# Mutating a minibinder against heat shock protein 67B2

The binder covered a patch of Nyssorhynchus heat shock protein 67B2 built mainly from helices and loops. Acidic side chains lined one side, a loop bearing a methionine and a glycine ran through the middle, and lysines and an arginine lay around it.

Target sequence, possibly a single domain of the protein: MSAIATYEEVLDLPNHPEKLLIDVRNPDELAETGKIPTSINIPLPQLEEGLKLAEPEFKTRYGREKPANETEIIFHCKMGGRAQKATDLAASLGYTNARNYKGSWTEWAAKQQEATK

Starting binder, 73 residues: QQQGYEEEEDDDLGYKNEDELPNPRARYYFQEFRDDARFVRRQFKEEGRSPEELRAFLRRGRQDYRRKIRRYQ

Predicted structure:
Amino acid sequence: MSAIATYEEVLDLPNHPEKLLIDVRNPDELAETGKIPTSINIPLPQLEEGLKLAEPEFKTRYGREKPANETEIIFHCKMGGRAQKATDLAASLGYTNARNYKGSWTEWAAKQQEATK
Amino acid sequence: QQQGYEEEEDDDLGYKNEDELPNPRARYYFQEFRDDARFVRRQFKEEGRSPEELRAFLRRGRQDYRRKIRRYQ
Repeated sequence: MSAIATYEEVLDLPNHPEKLLIDVRNPDELAETGKIPTSINIPLPQLEEGLKLAEPEFKTRYGREKPANETEIIFHCKMGGRAQKATDLAASLGYTNARNYKGSWTEWAAKQQEATK
Repeated sequence: QQQGYEEEEDDDLGYKNEDELPNPRARYYFQEFRDDARFVRRQFKEEGRSPEELRAFLRRGRQDYRRKIRRYQ
């Protein structure tokens, strides 16, 4: 499995409820731009603590089941840098299928705008 | 040859440095863009993606950061 997720893979996520997309931007960024469908927001400074929560607390805080170690988790941010840090952190915590949507919001917005032409 | 992957002052957000940005949130996003731009330049170079594609990606990302910084001015 590639460590880099593509726009097409992220676009298809509504068809894959077993995968998890985590936006590691700050909430004020999401308030300004919106979100990628299916994503949950865990700001990078809170990510380690968030991923260490027990299953019921994770569900309560983020509205999604806590991922298993083998769950495909895709991280994204604005331009890929924070998401790479998130991917490396998740791997260090035992998540064996963490991936970086490196194009992140910058690519998503551009391609979504092209799709509405 | 670097082939256009080097950091350029034209990629800055229109401020010489964060001291021109007294608002802490604006200063934070100024610094975040610089970190992101450095990451993106390295990644495009390692992947062999063209300098033209790199400049377009950076320009789009910079627009978002400039807009956010302006709102905190």

The binder met this surface with its second and third helices. Each round mutated the incumbent, the best design up to that point. All structures and outcomes here were computed, and none was measured at the bench.

## Round 1: P51I

Predicted affinity rose with P51I. The position, in helix 3, had no lasting contact with the target as proline or as isoleucine, and elsewhere binder Y28 lost its hydrogen bond to target N26. The contacts did not explain the gain, though replacing proline may have suited the helix. P51I was carried forward.

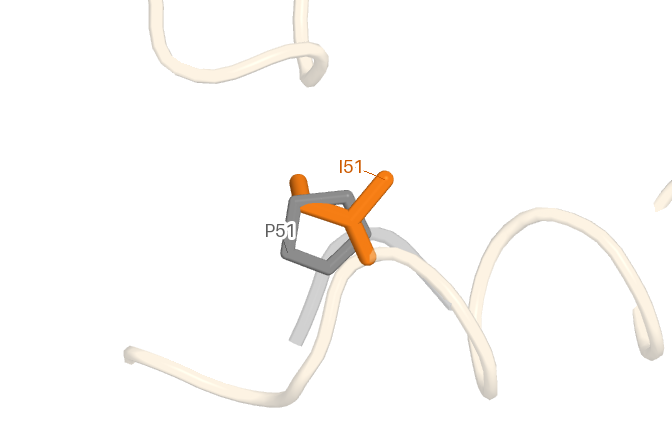
P51I, with no target residue near enough to draw; close-ups show the old side chain in gray, the new in orange and target residues in blue. Each close-up shows one of several predicted models, with close polar atoms joined by dashes; only those that persist from model to model count as bonds in the text.

## Round 2: E47A

E47A came out far behind in the prediction. The helix 2 glutamate had formed a salt bridge with target K102, whereas alanine, short and uncharged, made no steady contact. That charge pair probably anchored this end of the helix, and the incumbent kept E47.

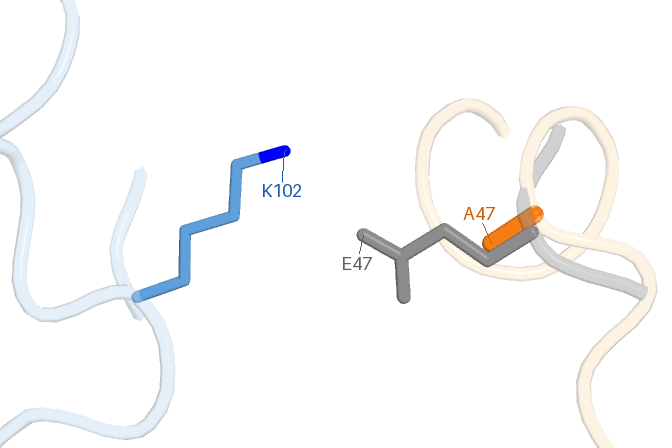
E47A beside target K102.

## Round 3: Y29M

With Y29M, predicted affinity fell sharply. The tyrosine, in helix 2, had hydrogen-bonded to target N26 and D28 while resting against target E29. The variant could not be placed reliably on the target, so its contacts were unknown. Methionine has neither a flat ring nor a hydroxyl, and either loss could have mattered. The mutation was dropped.

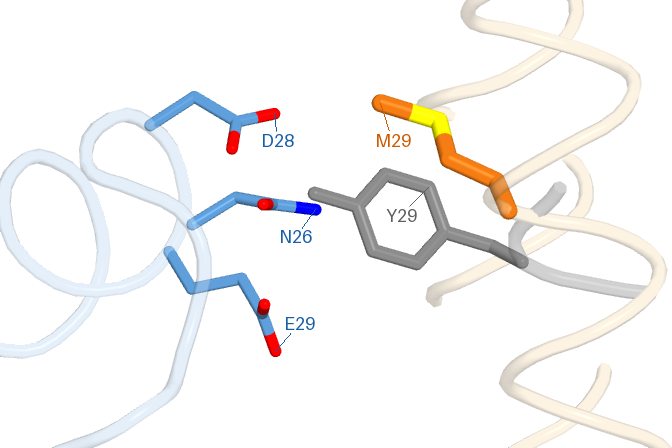
Y29M with target N26, D28 and E29.

## Round 4: D36A

D36A left predicted affinity about where it was. The helix 2 aspartate had lain against target M79 and accepted a hydrogen bond from the backbone of target G81. Alanine kept only the M79 contact, while binder D64 gained a salt bridge to target K78. The hydrogen bond therefore seemed dispensable, or was offset by the new pairing. The incumbent stayed.

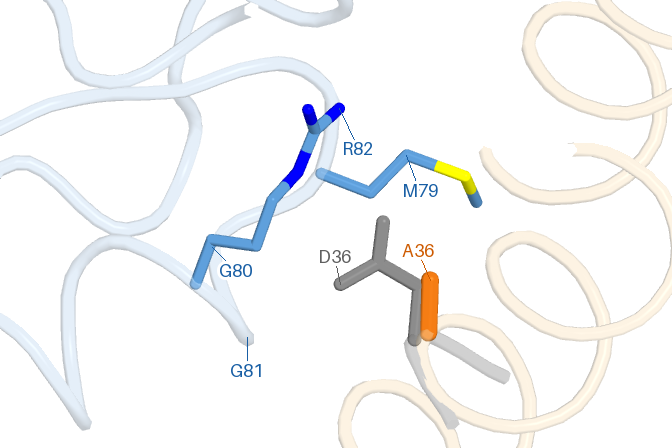
D36A against target M79, G80, G81 and R82.

## Round 5: K68P

The prediction put K68P far behind. From helix 3, the lysine had made salt bridges with target D28 and E32; with proline, no dependable binding pose emerged. Proline removes the charge, but it also lacks the backbone NH that a helix needs, so the loss could not be assigned to the salt bridges alone. It was discarded.

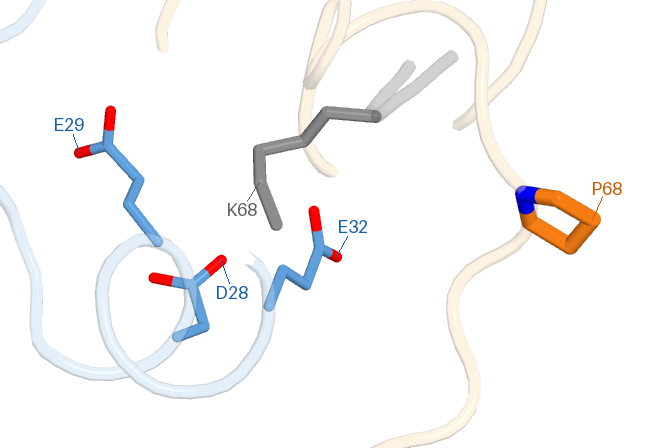
K68P, overlaid on the earlier design's pose, with target D28, E29 and E32.

## Round 6: Y29F, D36K and F57M

Together, Y29F, D36K and F57M lowered predicted affinity steeply, and the modelled placement became uncertain. Phenylalanine lacked the hydroxyl for Y29's bonds to target N26 and D28. Lysine at 36 brought positive charge near target K78 and R82. Methionine replaced the helix 3 ring that had covered target M79, G103, T106 and E107. Any of these could have been responsible, and none was kept.

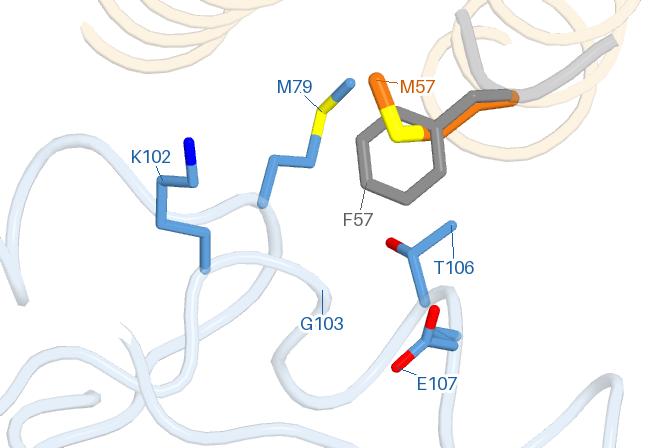
F57M, superimposed on the earlier pose, with target M79, K102, G103, T106 and E107.

## Round 7: F39R

Predicted affinity dropped a long way with F39R. The helix 2 phenylalanine had rested on target G80, G81 and Q84, where the glycines leave backbone exposed for a flat ring to cover. The arginine variant had no trustworthy pose. A flexible, charged side chain was probably a poor substitute, especially near target K102, and F39 remained.

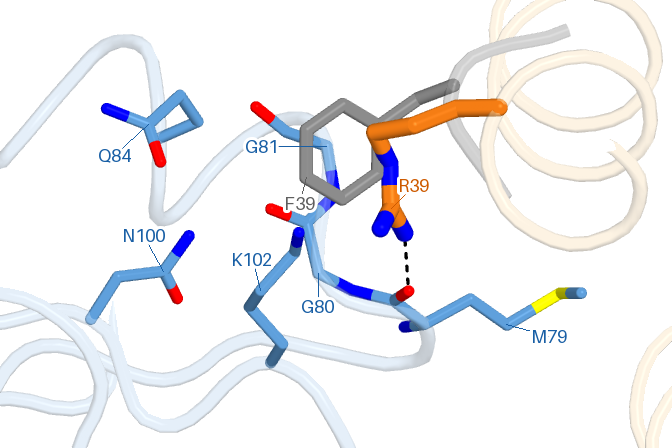
F39R with target residues including G80, G81, Q84 and K102.

## Round 8: E47K, Y65F and K68Q

The combination of E47K, Y65F and K68Q came out far behind in the prediction. Reversing the charge at 47 removed the salt bridge to target K102. In helix 3, Y65 had leaned on target K78 and M79 and hydrogen-bonded to target R82, but phenylalanine only grazed K78. Glutamine at 68 traded salt bridges with target D28 and E32 for a hydrogen bond to target E29, and the backbone of binder G61 gained one to target K78.

Given round 2, losing E47 could have been enough, although the mutations were not separated here. The set was dropped.

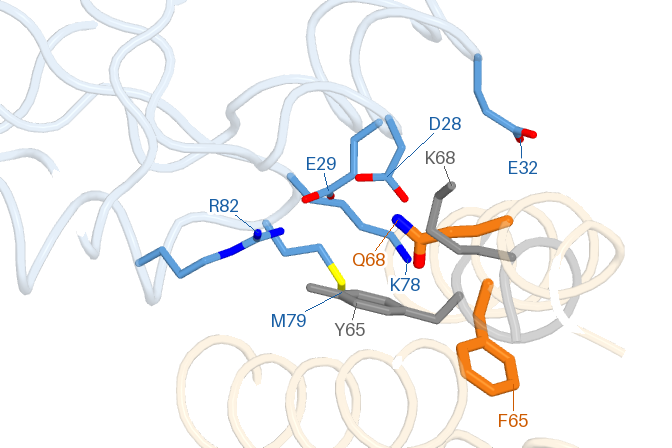
K68Q and Y65F with target D28, E29, E32, K78, M79 and R82.

## Round 9: Y29N, L58F and R60T

A large fall in predicted affinity followed Y29N, L58F and R60T, with no convincing placement of the binder. Asparagine is polar, but was probably too short to reproduce Y29's bonds to target N26 and D28. In helix 3, L58 had only brushed target M79, and R60 had lain against target A110. The tyrosine was a plausible cause after round 3, without the others being excluded. The incumbent was unchanged.

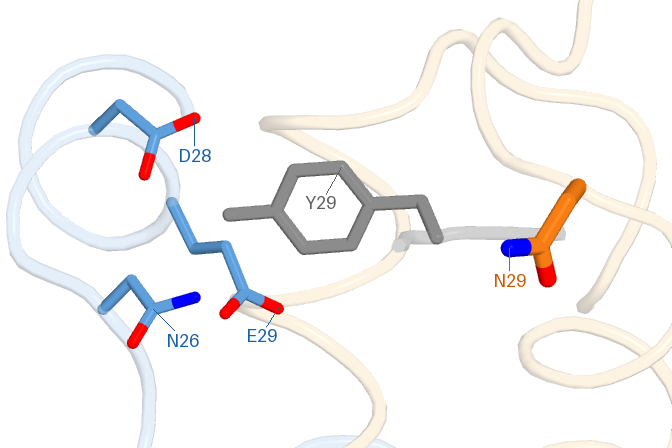
Y29N, laid over the earlier pose, with target N26, D28 and E29.

## Round 10: E32S

Binder E32S finished far behind in the prediction. This helix 2 glutamate had both packed against target R82 and formed a salt bridge with it, while serine hardly reached the arginine. A new contact between binder Y28 and target N26 did not make up the difference. The site appeared to need length and negative charge, so the glutamate stayed.

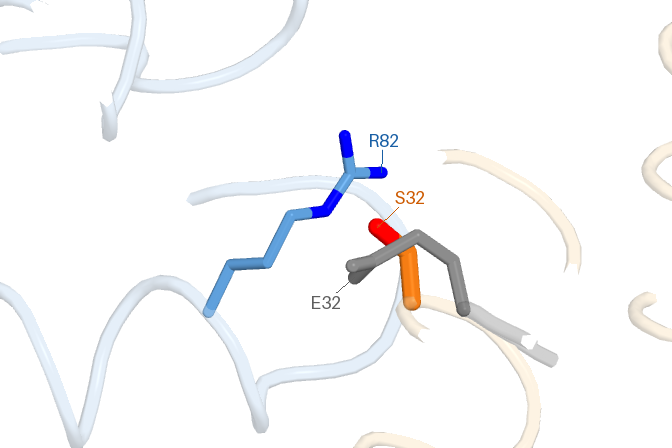
Binder E32S beside target R82.

## Round 11: D36R

D36R cut predicted affinity heavily and left the pose unresolved. Since alanine had been tolerated, losing the aspartate's bond to the target G81 backbone was an unlikely explanation by itself. More probably, arginine crowded the target's M79 loop or was repelled by target K78 and R82, a reading also consistent with the D36K combination. It was not adopted.

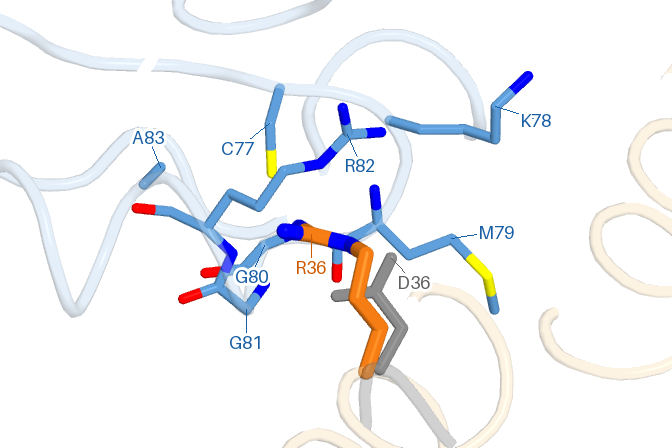
D36R, placed on the earlier pose, with target residues C77 through A83.

## Round 12: D36E, Q43F and R60V

Predicted affinity fell with D36E, Q43F and R60V. The longer acid at 36 hydrogen-bonded to the backbone of target M79, G81 and R82, and binder D64 gained a salt bridge with target K78. In helix 2, phenylalanine at 43 still touched target K102 but lacked glutamine's hydrogen bond, and binder E47 lost its salt bridge to that lysine. Valine at 60 contacted target T106 instead of A110.

The weakened hold on K102 may have outweighed the new bonds, though no single mutation could be blamed. None was carried forward.

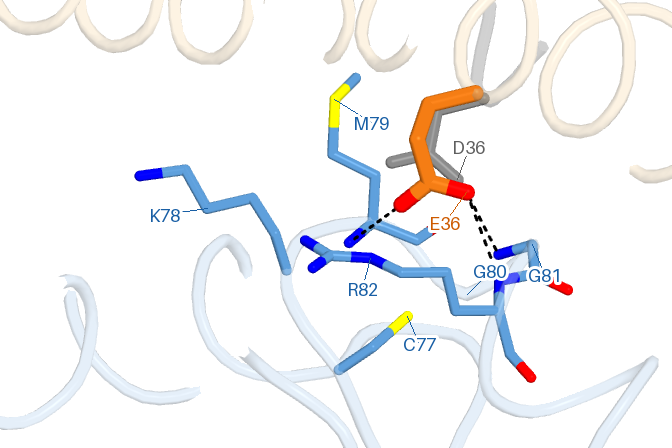
D36E with target residues C77 through R82.

## Round 13: Y65W

The prediction placed Y65W well behind, by a large margin. Tyrosine had fitted against target K78 and M79 while hydrogen-bonding to target R82, and the tryptophan variant gave no reliable pose. Its larger ring may not have fitted, and it lacked the hydroxyl, as had the phenylalanine in round 8. Y65 was retained.

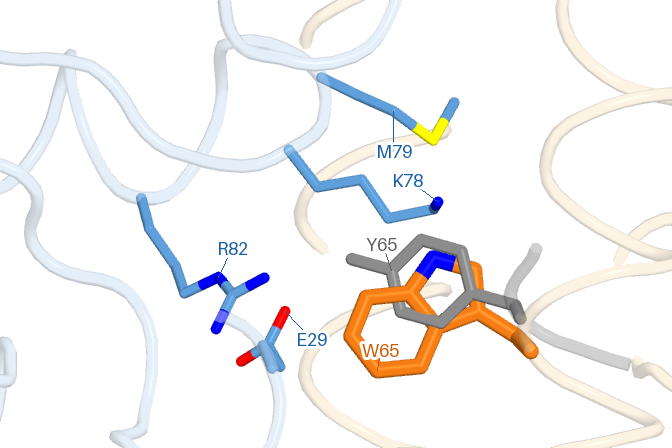
Y65W with target E29, K78, M79 and R82.

## Round 14: P22K, Q31R and R34K

P22K, Q31R and R34K came out ahead in the prediction. Position 22 lay in a loop and the others in helix 2, and none held a steady target contact before or after. The contacts offered no explanation; an effect on the binder's own fold or overall charge was possible. All three entered the incumbent, with no way to credit one.

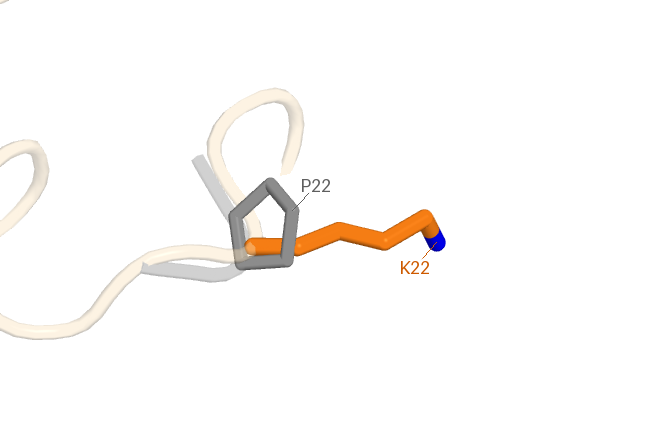
P22K, with no target residue close enough to appear.

## Round 15: K68Q

On its own, K68Q raised predicted affinity. Glutamine gave up the salt bridges to target D28 and E32 but kept a hydrogen bond to the D28 backbone, added one to its side chain, and nestled against target D28 and E29. Binder Y29 also came to rest on target D28.

Close polar fit seemed to serve this position better than charge. The result suggested that proline had mainly harmed the helix, and that round 8's loss came from the other mutations, although the background had since changed. K68Q was kept.

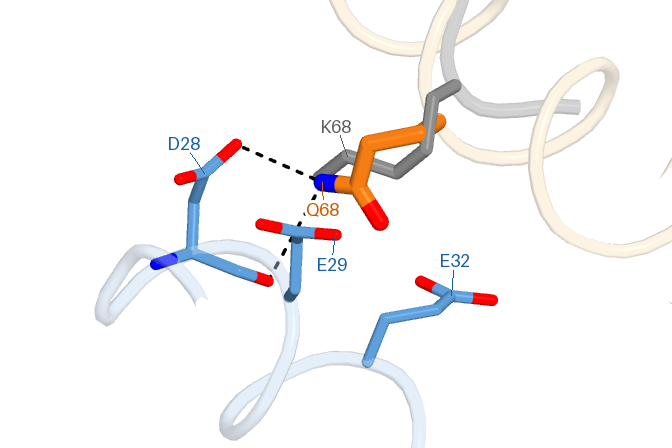
K68Q with target D28, E29 and E32.

## Round 16: F39W, F57H and Q68H

With F39W, F57H and Q68H, the design fell behind in the prediction. Tryptophan at 39 preserved the contacts with target G80, G81, Q84 and K102. Histidine at 57 still met target G103 and T106 but lost M79 and E107. Histidine at 68 hydrogen-bonded to target D28 and E32 but lost the bond to the D28 backbone.

Elsewhere, binder R49 came near the like-charged target K102, binder Q43 stopped packing against that lysine, and binder E32 stopped packing against target R82. Poorer coverage of M79 and charge repulsion were both possible causes. The set was dropped.

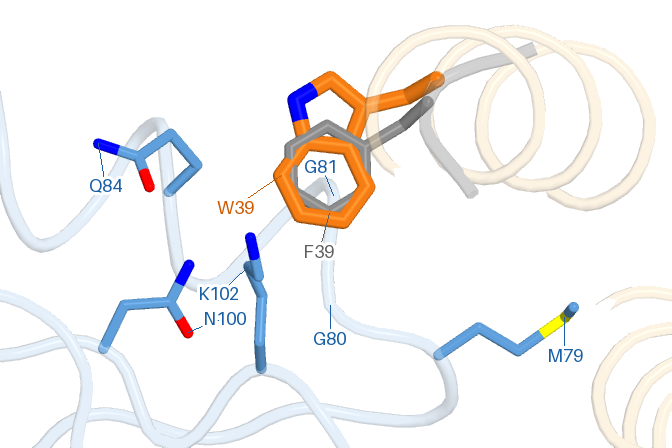
F39W with target residues including G80, G81, Q84 and K102.

## Round 17: D64N

D64N made no appreciable difference to predicted affinity. The helix 3 aspartate had rested against target K78; asparagine did the same and added a hydrogen bond. A negative charge seemed unnecessary here, and the incumbent kept D64.

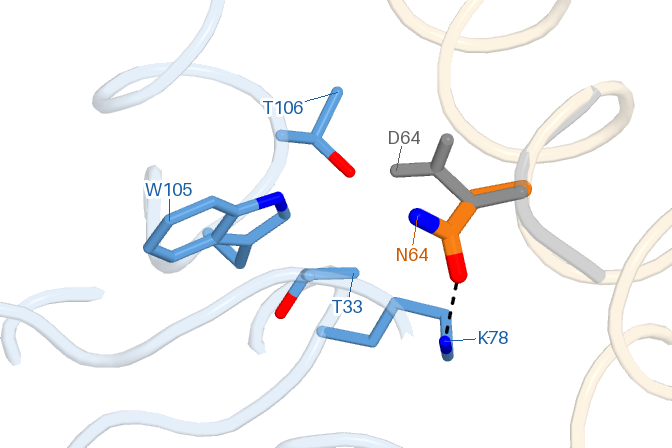
D64N with target T33, K78, W105 and T106.

## The resulting design

The best design was the one from round 15, carrying P22K, Q31R, R34K, P51I and K68Q. It came out far ahead of the start in the prediction, with a confidently modelled interface.

Final sequence: QQQGYEEEEDDDLGYKNEDELKNPRARYYFREFKDDARFVRRQFKEEGRSIEELRAFLRRGRQDYRRQIRRYQ

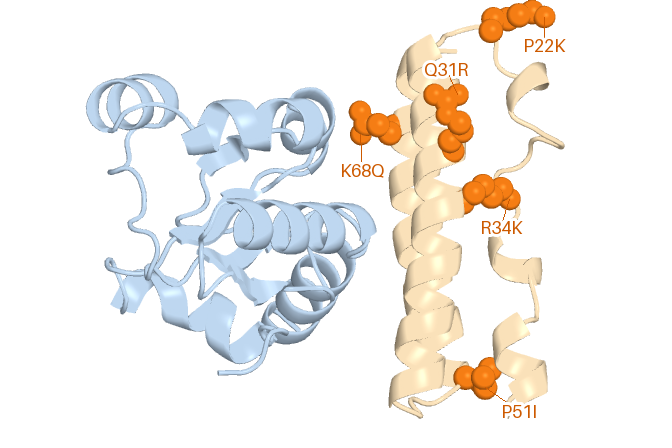
The whole final complex, with the target in pale blue, the binder in pale orange and side chains that differ from the start as orange spheres.

## What the predictions favored on this target

The predictions favored a hydrophobic center, with binder F33, V40, F57 and Y65 around target M79 and an aromatic ring at 39 over target G80 and G81. Of these, only 39 and 65 were mutated alone. Around that center, they favored glutamates at binder 32 and 47, facing target R82 and K102, and tyrosines at 29 and 65, which combined packing with hydrogen bonds.

At the target's acidic edge, neutral glutamine was preferred to lysine at binder 68, while binder R67 and R71 paired with target E32 and binder Y72 hydrogen-bonded to target D28. Position 36 tolerated alanine and position 64 asparagine. Changes away from the interface also improved predicted affinity, for reasons the contacts did not reveal.

The predictions argued against arginine at 36 or 39, proline at 68, tryptophan at 65, replacing Y29, and trimming either of the paired glutamates to a small neutral residue.